Nanobody design against a TopBP1-A BRCT domain

The starting design is a 119-residue nanobody (VHH) that sits against helices of a BRCT domain from Xenopus laevis DNA topoisomerase 2-binding protein 1-A. All structures and changes in binding described here are predicted, not measured.

Target sequence: APDDLLDGCRIYLCGFGGRKLDKLRKLINNGGGVRFNQLTGDVTHIIVGETDEELKQFLNKTQHRPYVLTVKWLLDSFAKGHLQPEEIYFH

Starting design: EVQLVESGGGVVQPGGSLRLSCAASGFTFSNALMSWVRQAPGKGPEWVSWILFDGGVKFYADSVKGRFTISRDNSKNTLYLQMNSLRPEDTALYYCATDEDFLSDKISSSQGTLVTVSS

Structure prediction before any mutation:
């Protein structure tokens, strides 16, 4: 996969822990994505493992419309070497 | 059942090369994250490299970048590690490991093959 696959993607990972979180962080870095540790208006993509109250409150309050996707969007994009359409991976 | 069987370890002089192989069965190999891990005497495990999918996504520890190459052959269910320019500090038990599904919290590993880099 290209090292700029995720160029322009500002990604928040929600509901992952331990080894799974570490793997996802490495994957995003490998593709040149920017990882956010906080839900802000600058986030473009939220990848959800498990929803939590912070995510629900953010989505209820924000007019910002990030993509809210399953992890499969990320994995399939890397497998195919180009970004997949977000709309078929909505959480 | 997941089975991982590695081979190719041995004794080599500094600057030498070795190629490790890991034969896999009992899971869908092409979906799996495959890794090489090493454990030097008296130390904890160190992730050396991992590879995902058809080999389009690879990661290397800084200590091995430029010297080691991970690869896989999904048609043979086999993982490889080419180790070049070996140094004494590469001496360790090397084993392969799999997260059968990238999202799995469980990891399965082989028993290991000893690589000794010594003059």
């Amino acid at each position: 996969a290209p090292d700029d696959l995720l160029d322009g993607c500002r990604i928040y990972l929600c509901g992952f822990g331990g080894r799974k979180l570490d793997k996802l962080r490495k994957l995003i870095n490998n593709g040149g994505g920017v990882r956010f540790n906080q839900l802000t208006g600058d986030v473009t993509h939220i990848i959800v493992g498990e929803t939590d109250e912070e995510l629900k409150q953010f989505l209820n309050k924000t007019q910002h419309r990030p993509y809210v996707l399953t992890v499969k969007w990320l994995l399939d994009s890397f497998a195919k070497g180009h970004l997949q359409p977000e709309e078929i991976y909505f959480h | 059942e997941v089975q991982l069987v590695e081979s190719g370890g041995g004794v080599v002089q500094p600057g030498g090369s070795l190629r490790l192989s890991c034969a896999a069965s009992g899971f869908t190999f092409s979906n799996a994250l495959m890794s090489w891990v090493r454990q030097a005497p008296g130390k904890g495990p160190e992730w050396v490299s991992w590879i995902l999918f058809d080999g389009g996504v690879k990661f290397y520890a800084d200590s091995v970048k430029g010297r080691f190459t991970i690869s896989r052959d999904n048609s043979k269910n086999t993982l490889y590690l080419q180790m070049n320019s070996l140094r004494p500090e590469d001496t360790a038990l090397y084993y392969c490991a799999t997260d059968e599904d990238f999202l799995s919290d469980k990891i399965s590993s082989s028993q290991g093959t000893l690589v000794t880099v010594s003059s």

Numbering is sequential along each chain, with no antibody scheme. Binder L33, W50 and F59 lie against target K23 or K26, while binder D99 forms salt bridges with target R19 and K23. Binder F53 and V57 cover a hydrophobic patch of target L75, F78 and A79, and binder F102 and L103 add nonpolar contacts and backbone hydrogen bonds. Each variant is made from, and compared with, the best design so far, called the template.

1. Swapping in D101Y and L103V is predicted to leave a much weaker binder. In the template, D101 only grazes target K23, but L103 touches target V71 and L75 and hydrogen-bonds through its backbone to target K20. The variant has no reliable placement, so contacts cannot show which edit does the harm.

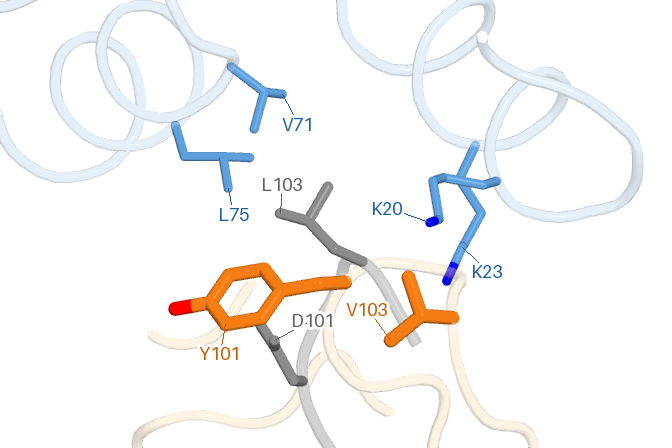
D101Y and L103V overlaid on the earlier complex, with old side chains gray, new ones orange, and target K20, K23, V71 and L75 blue. Throughout, dashed lines are the polar contacts of just the one model drawn; the text counts only contacts that most of the models share.

2. The binder is changed by D54G, with essentially no net effect on predicted binding. Neither residue holds a steady contact with the target. Nearby, binder G56 loses its backbone hydrogen bond with target A1, while binder F59 picks up target L27. The template stays as it is.

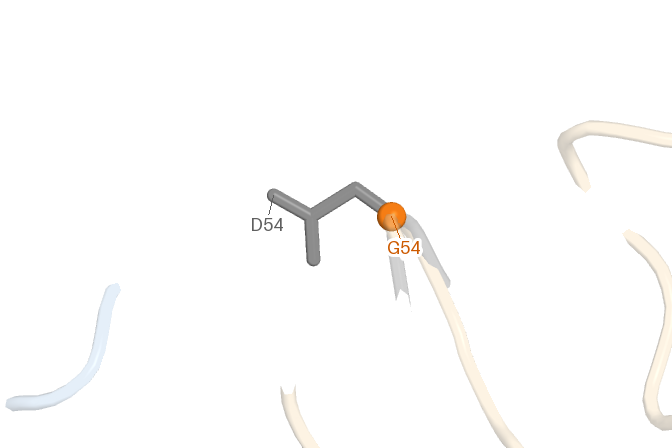
The D54G edit, with no target residue near enough to be drawn.

3. F59I is a predicted gain for binding. The phenylalanine rests against target K26, whereas the isoleucine meets target N30, one helical turn along. A smaller, branched side chain may fit this stretch of helix better than a flat ring. This variant becomes the template.

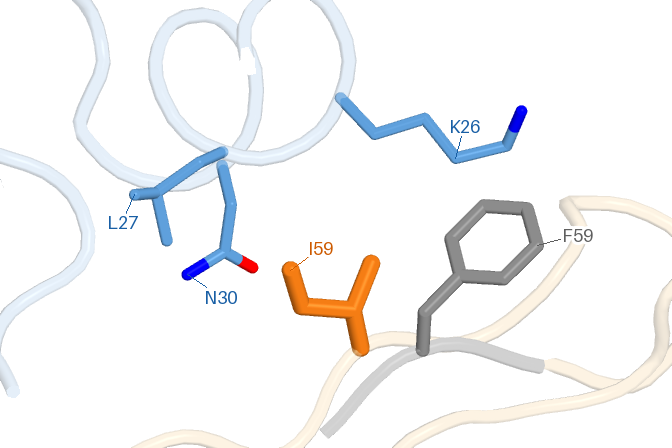
F59I beside target K26, L27 and N30.

4. Once W50Y, D54G and G55V are made, binding is expected to increase relative to the template. W50 lies against target K23 and K26; Y50 keeps the K23 contact and adds a hydrogen bond to that residue's backbone. Positions 54 and 55 previously have no steady partner, but G54 now brushes target A79 and V55 forms a backbone-to-backbone hydrogen bond with it. The binder shifts, bringing its L33 to target L75 and its W47 to target D22, while giving up contacts that include the salt bridge from its D99 to target R19. The new hydrogen bonds plausibly help, though no single edit can take the credit. All three are carried forward.

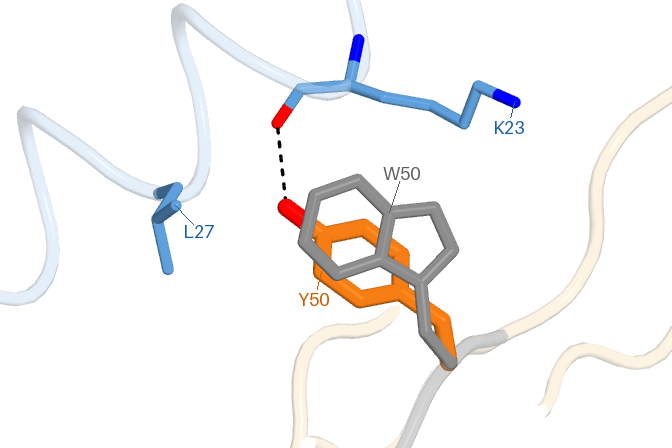
W50Y near target K23 and L27, with the old binder overlaid on the new complex.

5. After Y50L and V57Q, the binder shows a large loss in predicted affinity. Leucine cannot make the hydrogen bond from Y50 to the backbone of target K23, and glutamine puts a polar amide where V57 meets target F78. Either could matter, but the modelled complex is too uncertain to tell.

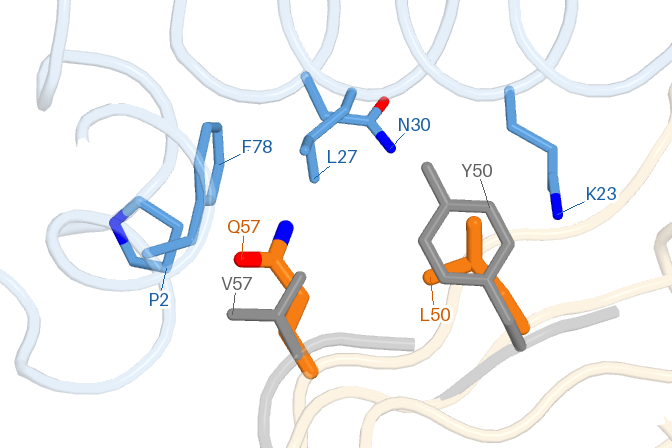
Y50L and V57Q among target P2, K23, L27, N30 and F78.

6. Swapping in Y50W, G54K and I59F is expected to weaken the binder. W50 touches target K26 and L27 but lacks the tyrosine's hydrogen bond. Neither K54 nor F59 finds a steady partner, whereas the template's I59 spans target K26, L27 and N30. The binder shifts, and the salt bridges its D99 gains apparently do not compensate.

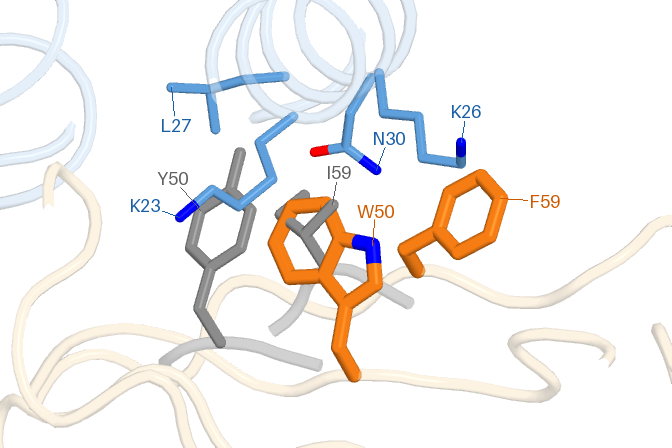
Y50W and I59F with target K23, K26, L27 and N30.

7. The binder is changed by F53L and L103K, and severe impairment of binding is predicted. In the template, F53 touches target A79, and L103 sits among target F16, K20 and V71. A positive charge may be unwelcome beside that lysine, but the variant cannot be placed with confidence, and the lost ring at 53 could also contribute.

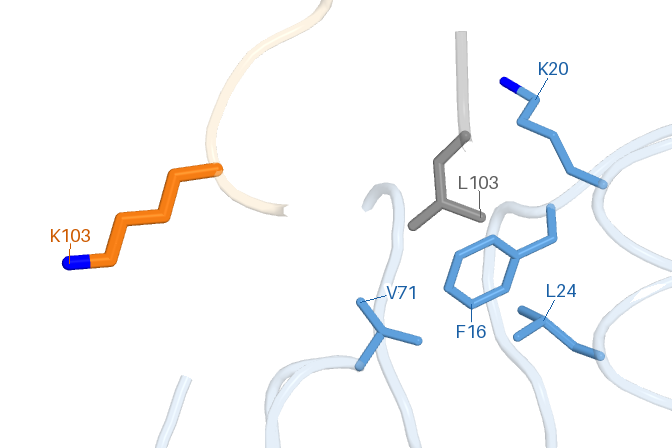
L103K overlaid on the earlier complex, near target F16, K20, L24 and V71.

8. The combination of Y50R, I59L and L103I is a large predicted loss for binding. All three replaced residues contact the target helix running through K20, K23 and K26, and no dependable binding arrangement emerges without them. Arginine may be repelled by those lysines, while the other edits change side-chain branching; their effects cannot be separated.

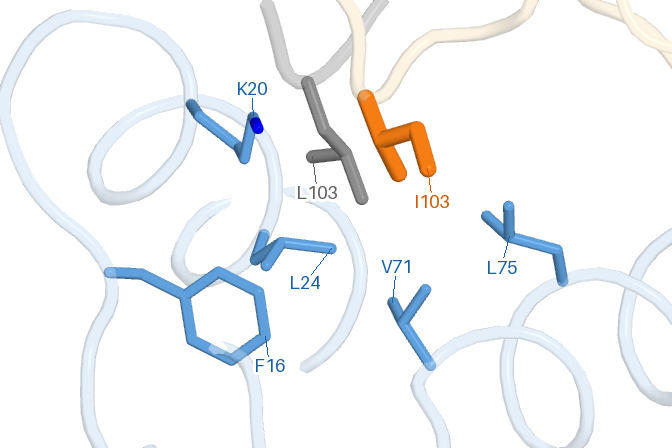
L103I with target F16, K20, L24, V71 and L75.

9. With G54D and L103D in place, binding is expected to fall far below that of the template. Binder G54 only skims target A79, whereas binder L103 has nonpolar partners in target F16 and V71. Burying a carboxylate there could be costly, although there is no trustworthy model of the new contacts to confirm it.

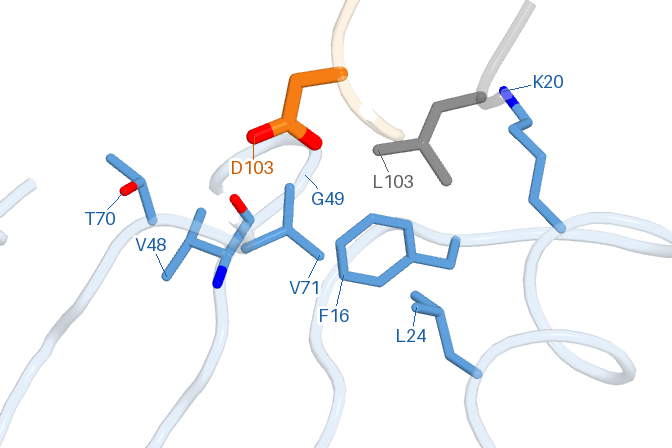
L103D overlaid on the earlier complex, with target residues including F16, K20, L24 and V71.

10. After V57Y and L103Q, predicted affinity is roughly at parity with the template. V57 touches only target F78, while Y57 also reaches target P2, L27 and N30. Q103 gives up the leucine's contacts with target F16 and K20, but keeps target V71 and hydrogen-bonds to the backbone of target V48. Gains and losses may cancel, and position 103 can evidently accept a neutral polar residue in this pairing. Neither edit is kept.

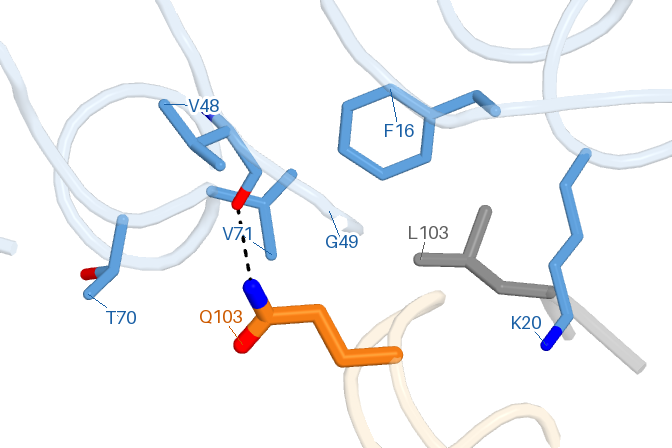
L103Q near target F16, K20, V48 and V71, with the old binder overlaid on the new complex.

11. Swapping in F53L and D105G leaves a binder predicted to be far weaker. The template's F53 meets target A79, and its D105 lies against target K20 with a backbone hydrogen bond to target R19. Glycine removes a negative charge beside these basic residues and may loosen the loop. With no credible placement for the variant, the share due to each edit is unknown.

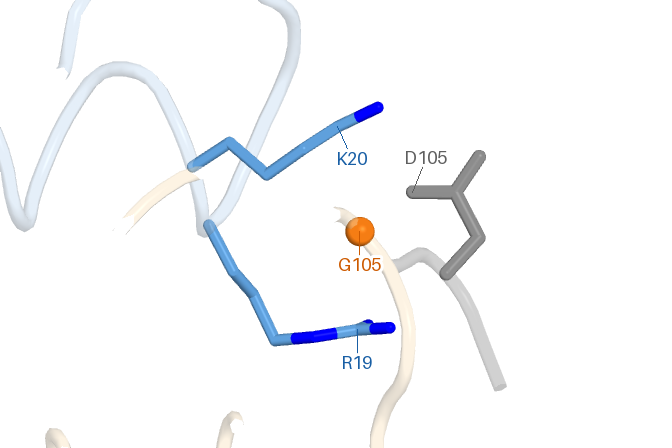
D105G overlaid on the earlier complex, beside target R19 and K20.

12. The binder is changed by Y50F and D105G, and computed binding is impaired. F50 still rests on target K23 but has no hydroxyl to bond with its backbone. G105 loses the aspartate's hold on target R19 and K20, and binder F102 loses its backbone hydrogen bond to target K23. Together, the missing polar contacts are a likely cause.

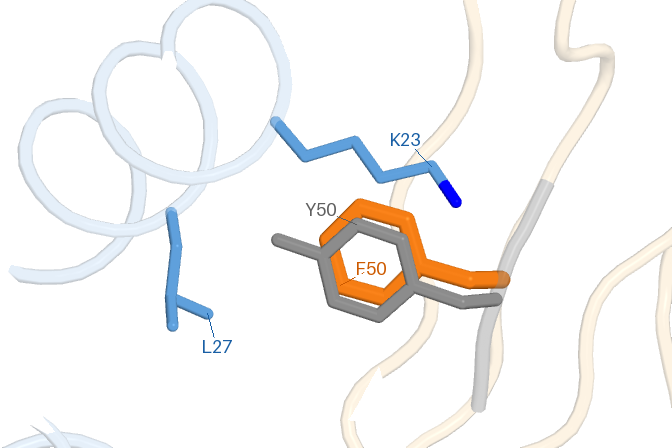
Y50F beside target K23 and L27.

13. I59F on its own is a predicted loss for binding. The isoleucine lies along target K26, L27 and N30, while the ring meets target P2, N30 and F78. The binder shifts, separating its W47 from target D22 and its L33 from target L75. As in variant 3, isoleucine is preferred, perhaps because the ring's bulk changes how the whole binder seats.

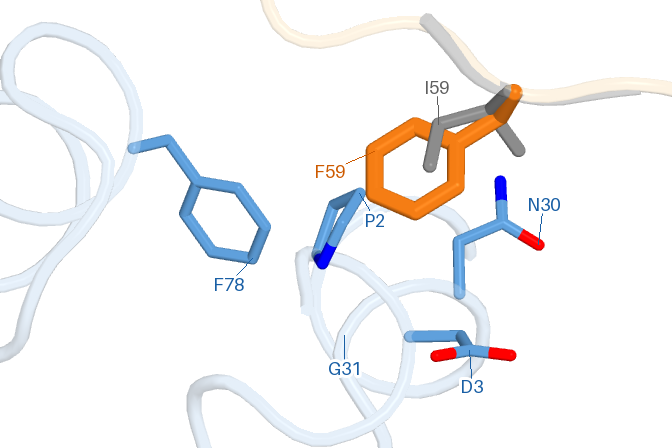
I59F near target P2, N30 and F78, with the old binder overlaid on the new complex.

14. Once L52I, L103D and S104G are introduced, binding is expected to decrease sharply. In the template, L52 covers target L75 and F78, L103 meets target F16, K20 and V71, and S104 makes only glancing contact with target K20. The variant's position is unresolved. The outcome echoes variant 9, which also carries L103D, but neither isolates that edit.

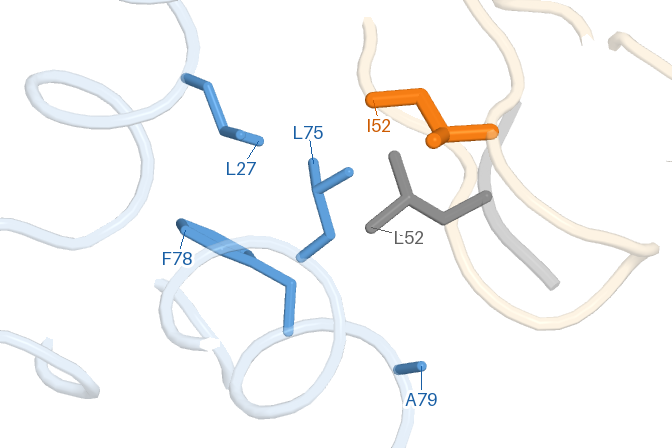
L52I with target L27, L75, F78 and A79.

15. After G54K, V55G and I59F, the binder shows a large drop in modelled affinity. G55 loses the valine's backbone hydrogen bond with target A79, K54 has no lasting contact, and F59 keeps only a faint touch on target K26. The binder moves, again parting from target D22 at its W47. The loss exceeds that of I59F alone, suggesting that the residues at 54 and 55 matter too.

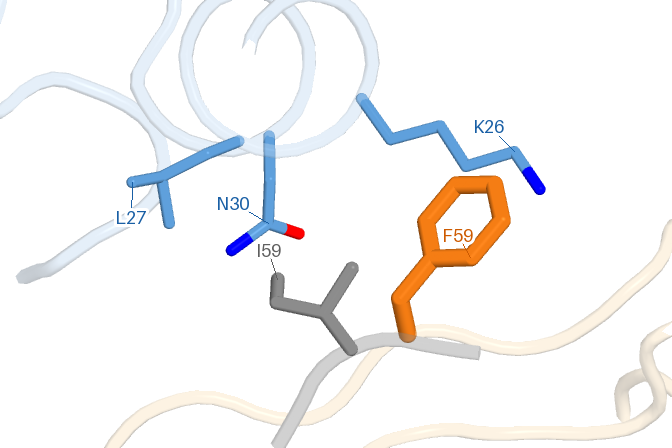
I59F beside target K26, L27 and N30.

16. Swapping in F53Y and G54F is predicted to weaken binding greatly. Y53 loses the phenylalanine's contact with target A79, and F54 settles on target L75 and A79 instead. Binder L33 leaves target L75, and binder W47 leaves target D22. A bulky residue replacing glycine may distort the loop, though the added hydroxyl at 53 could also be responsible.

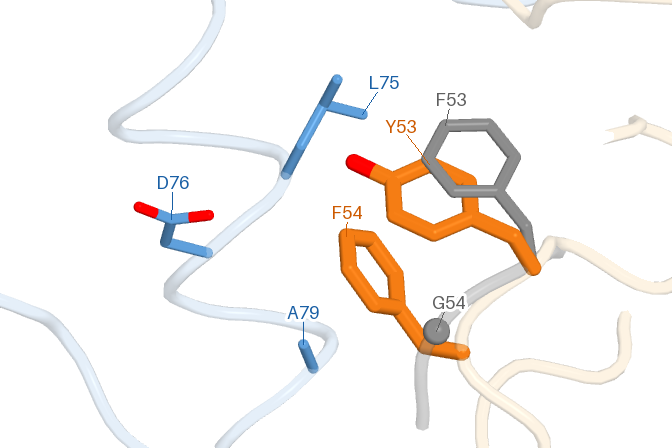
F53Y and G54F near target L75, D76 and A79, with the old binder overlaid on the new complex.

17. F53W with K58T is a predicted gain for binding. Where F53 touches only target A79, W53 spreads across target L75, D76 and A79. K58 has no steady partner, and T58 just grazes target N30. The broader ring is the likelier source of the gain, although the edits are not tested separately. Both are kept.

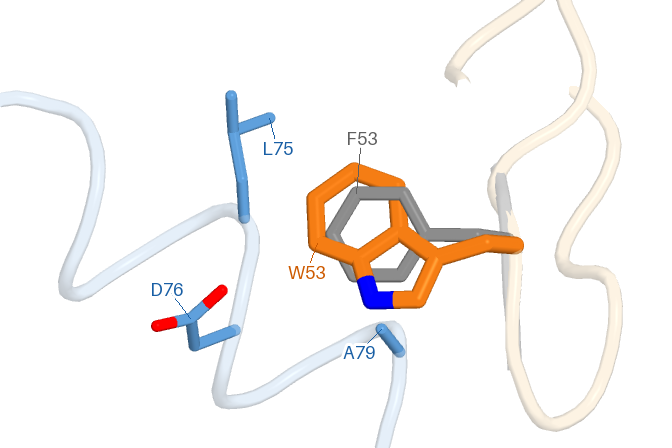
F53W against target L75, D76 and A79.

The best design overall is variant 17, which carries W50Y, F53W, D54G, G55V, K58T and F59I. It is predicted to bind far better than the starting design, and its interface is modelled with confidence.

Final design: EVQLVESGGGVVQPGGSLRLSCAASGFTFSNALMSWVRQAPGKGPEWVSYILWGVGVTIYADSVKGRFTISRDNSKNTLYLQMNSLRPEDTALYYCATDEDFLSDKISSSQGTLVTVSS

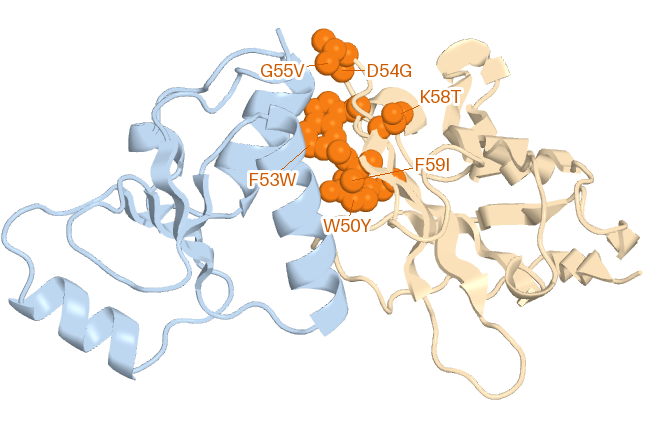
The whole final complex, with the target pale blue, the binder pale orange and side chains that differ from the start as orange spheres.

Along the target's basic helix, from R19 to N30, the predictions favor tyrosine at binder position 50, whose hydroxyl reaches the backbone of target K23, and isoleucine at 59, the one preference supported by single edits in both directions. Unchanged residues complete this side: binder W47 hydrogen-bonds to target D22, binder D62 forms a salt bridge with target K26, and binder P45, F102, L103 and D105 lie along target R19 to L24.

On the target's hydrophobic patch of L75, F78 and A79, the predictions favor leucine at binder position 52, a broad tryptophan at 53 and valine at 57. Glycine at 54 followed by valine at 55 appears to let the binder's backbone bond with target A79.

The predictions argue against phenylalanine at 59 and, less directly because the edits come in combinations, against replacing the tyrosine at 50, leucine or tyrosine at 53, large side chains at 54 and glycine at 105. At 103 they favor keeping leucine: glutamine is tolerated alongside V57Y, but every variant with a charged or beta-branched residue there is predicted to bind far worse.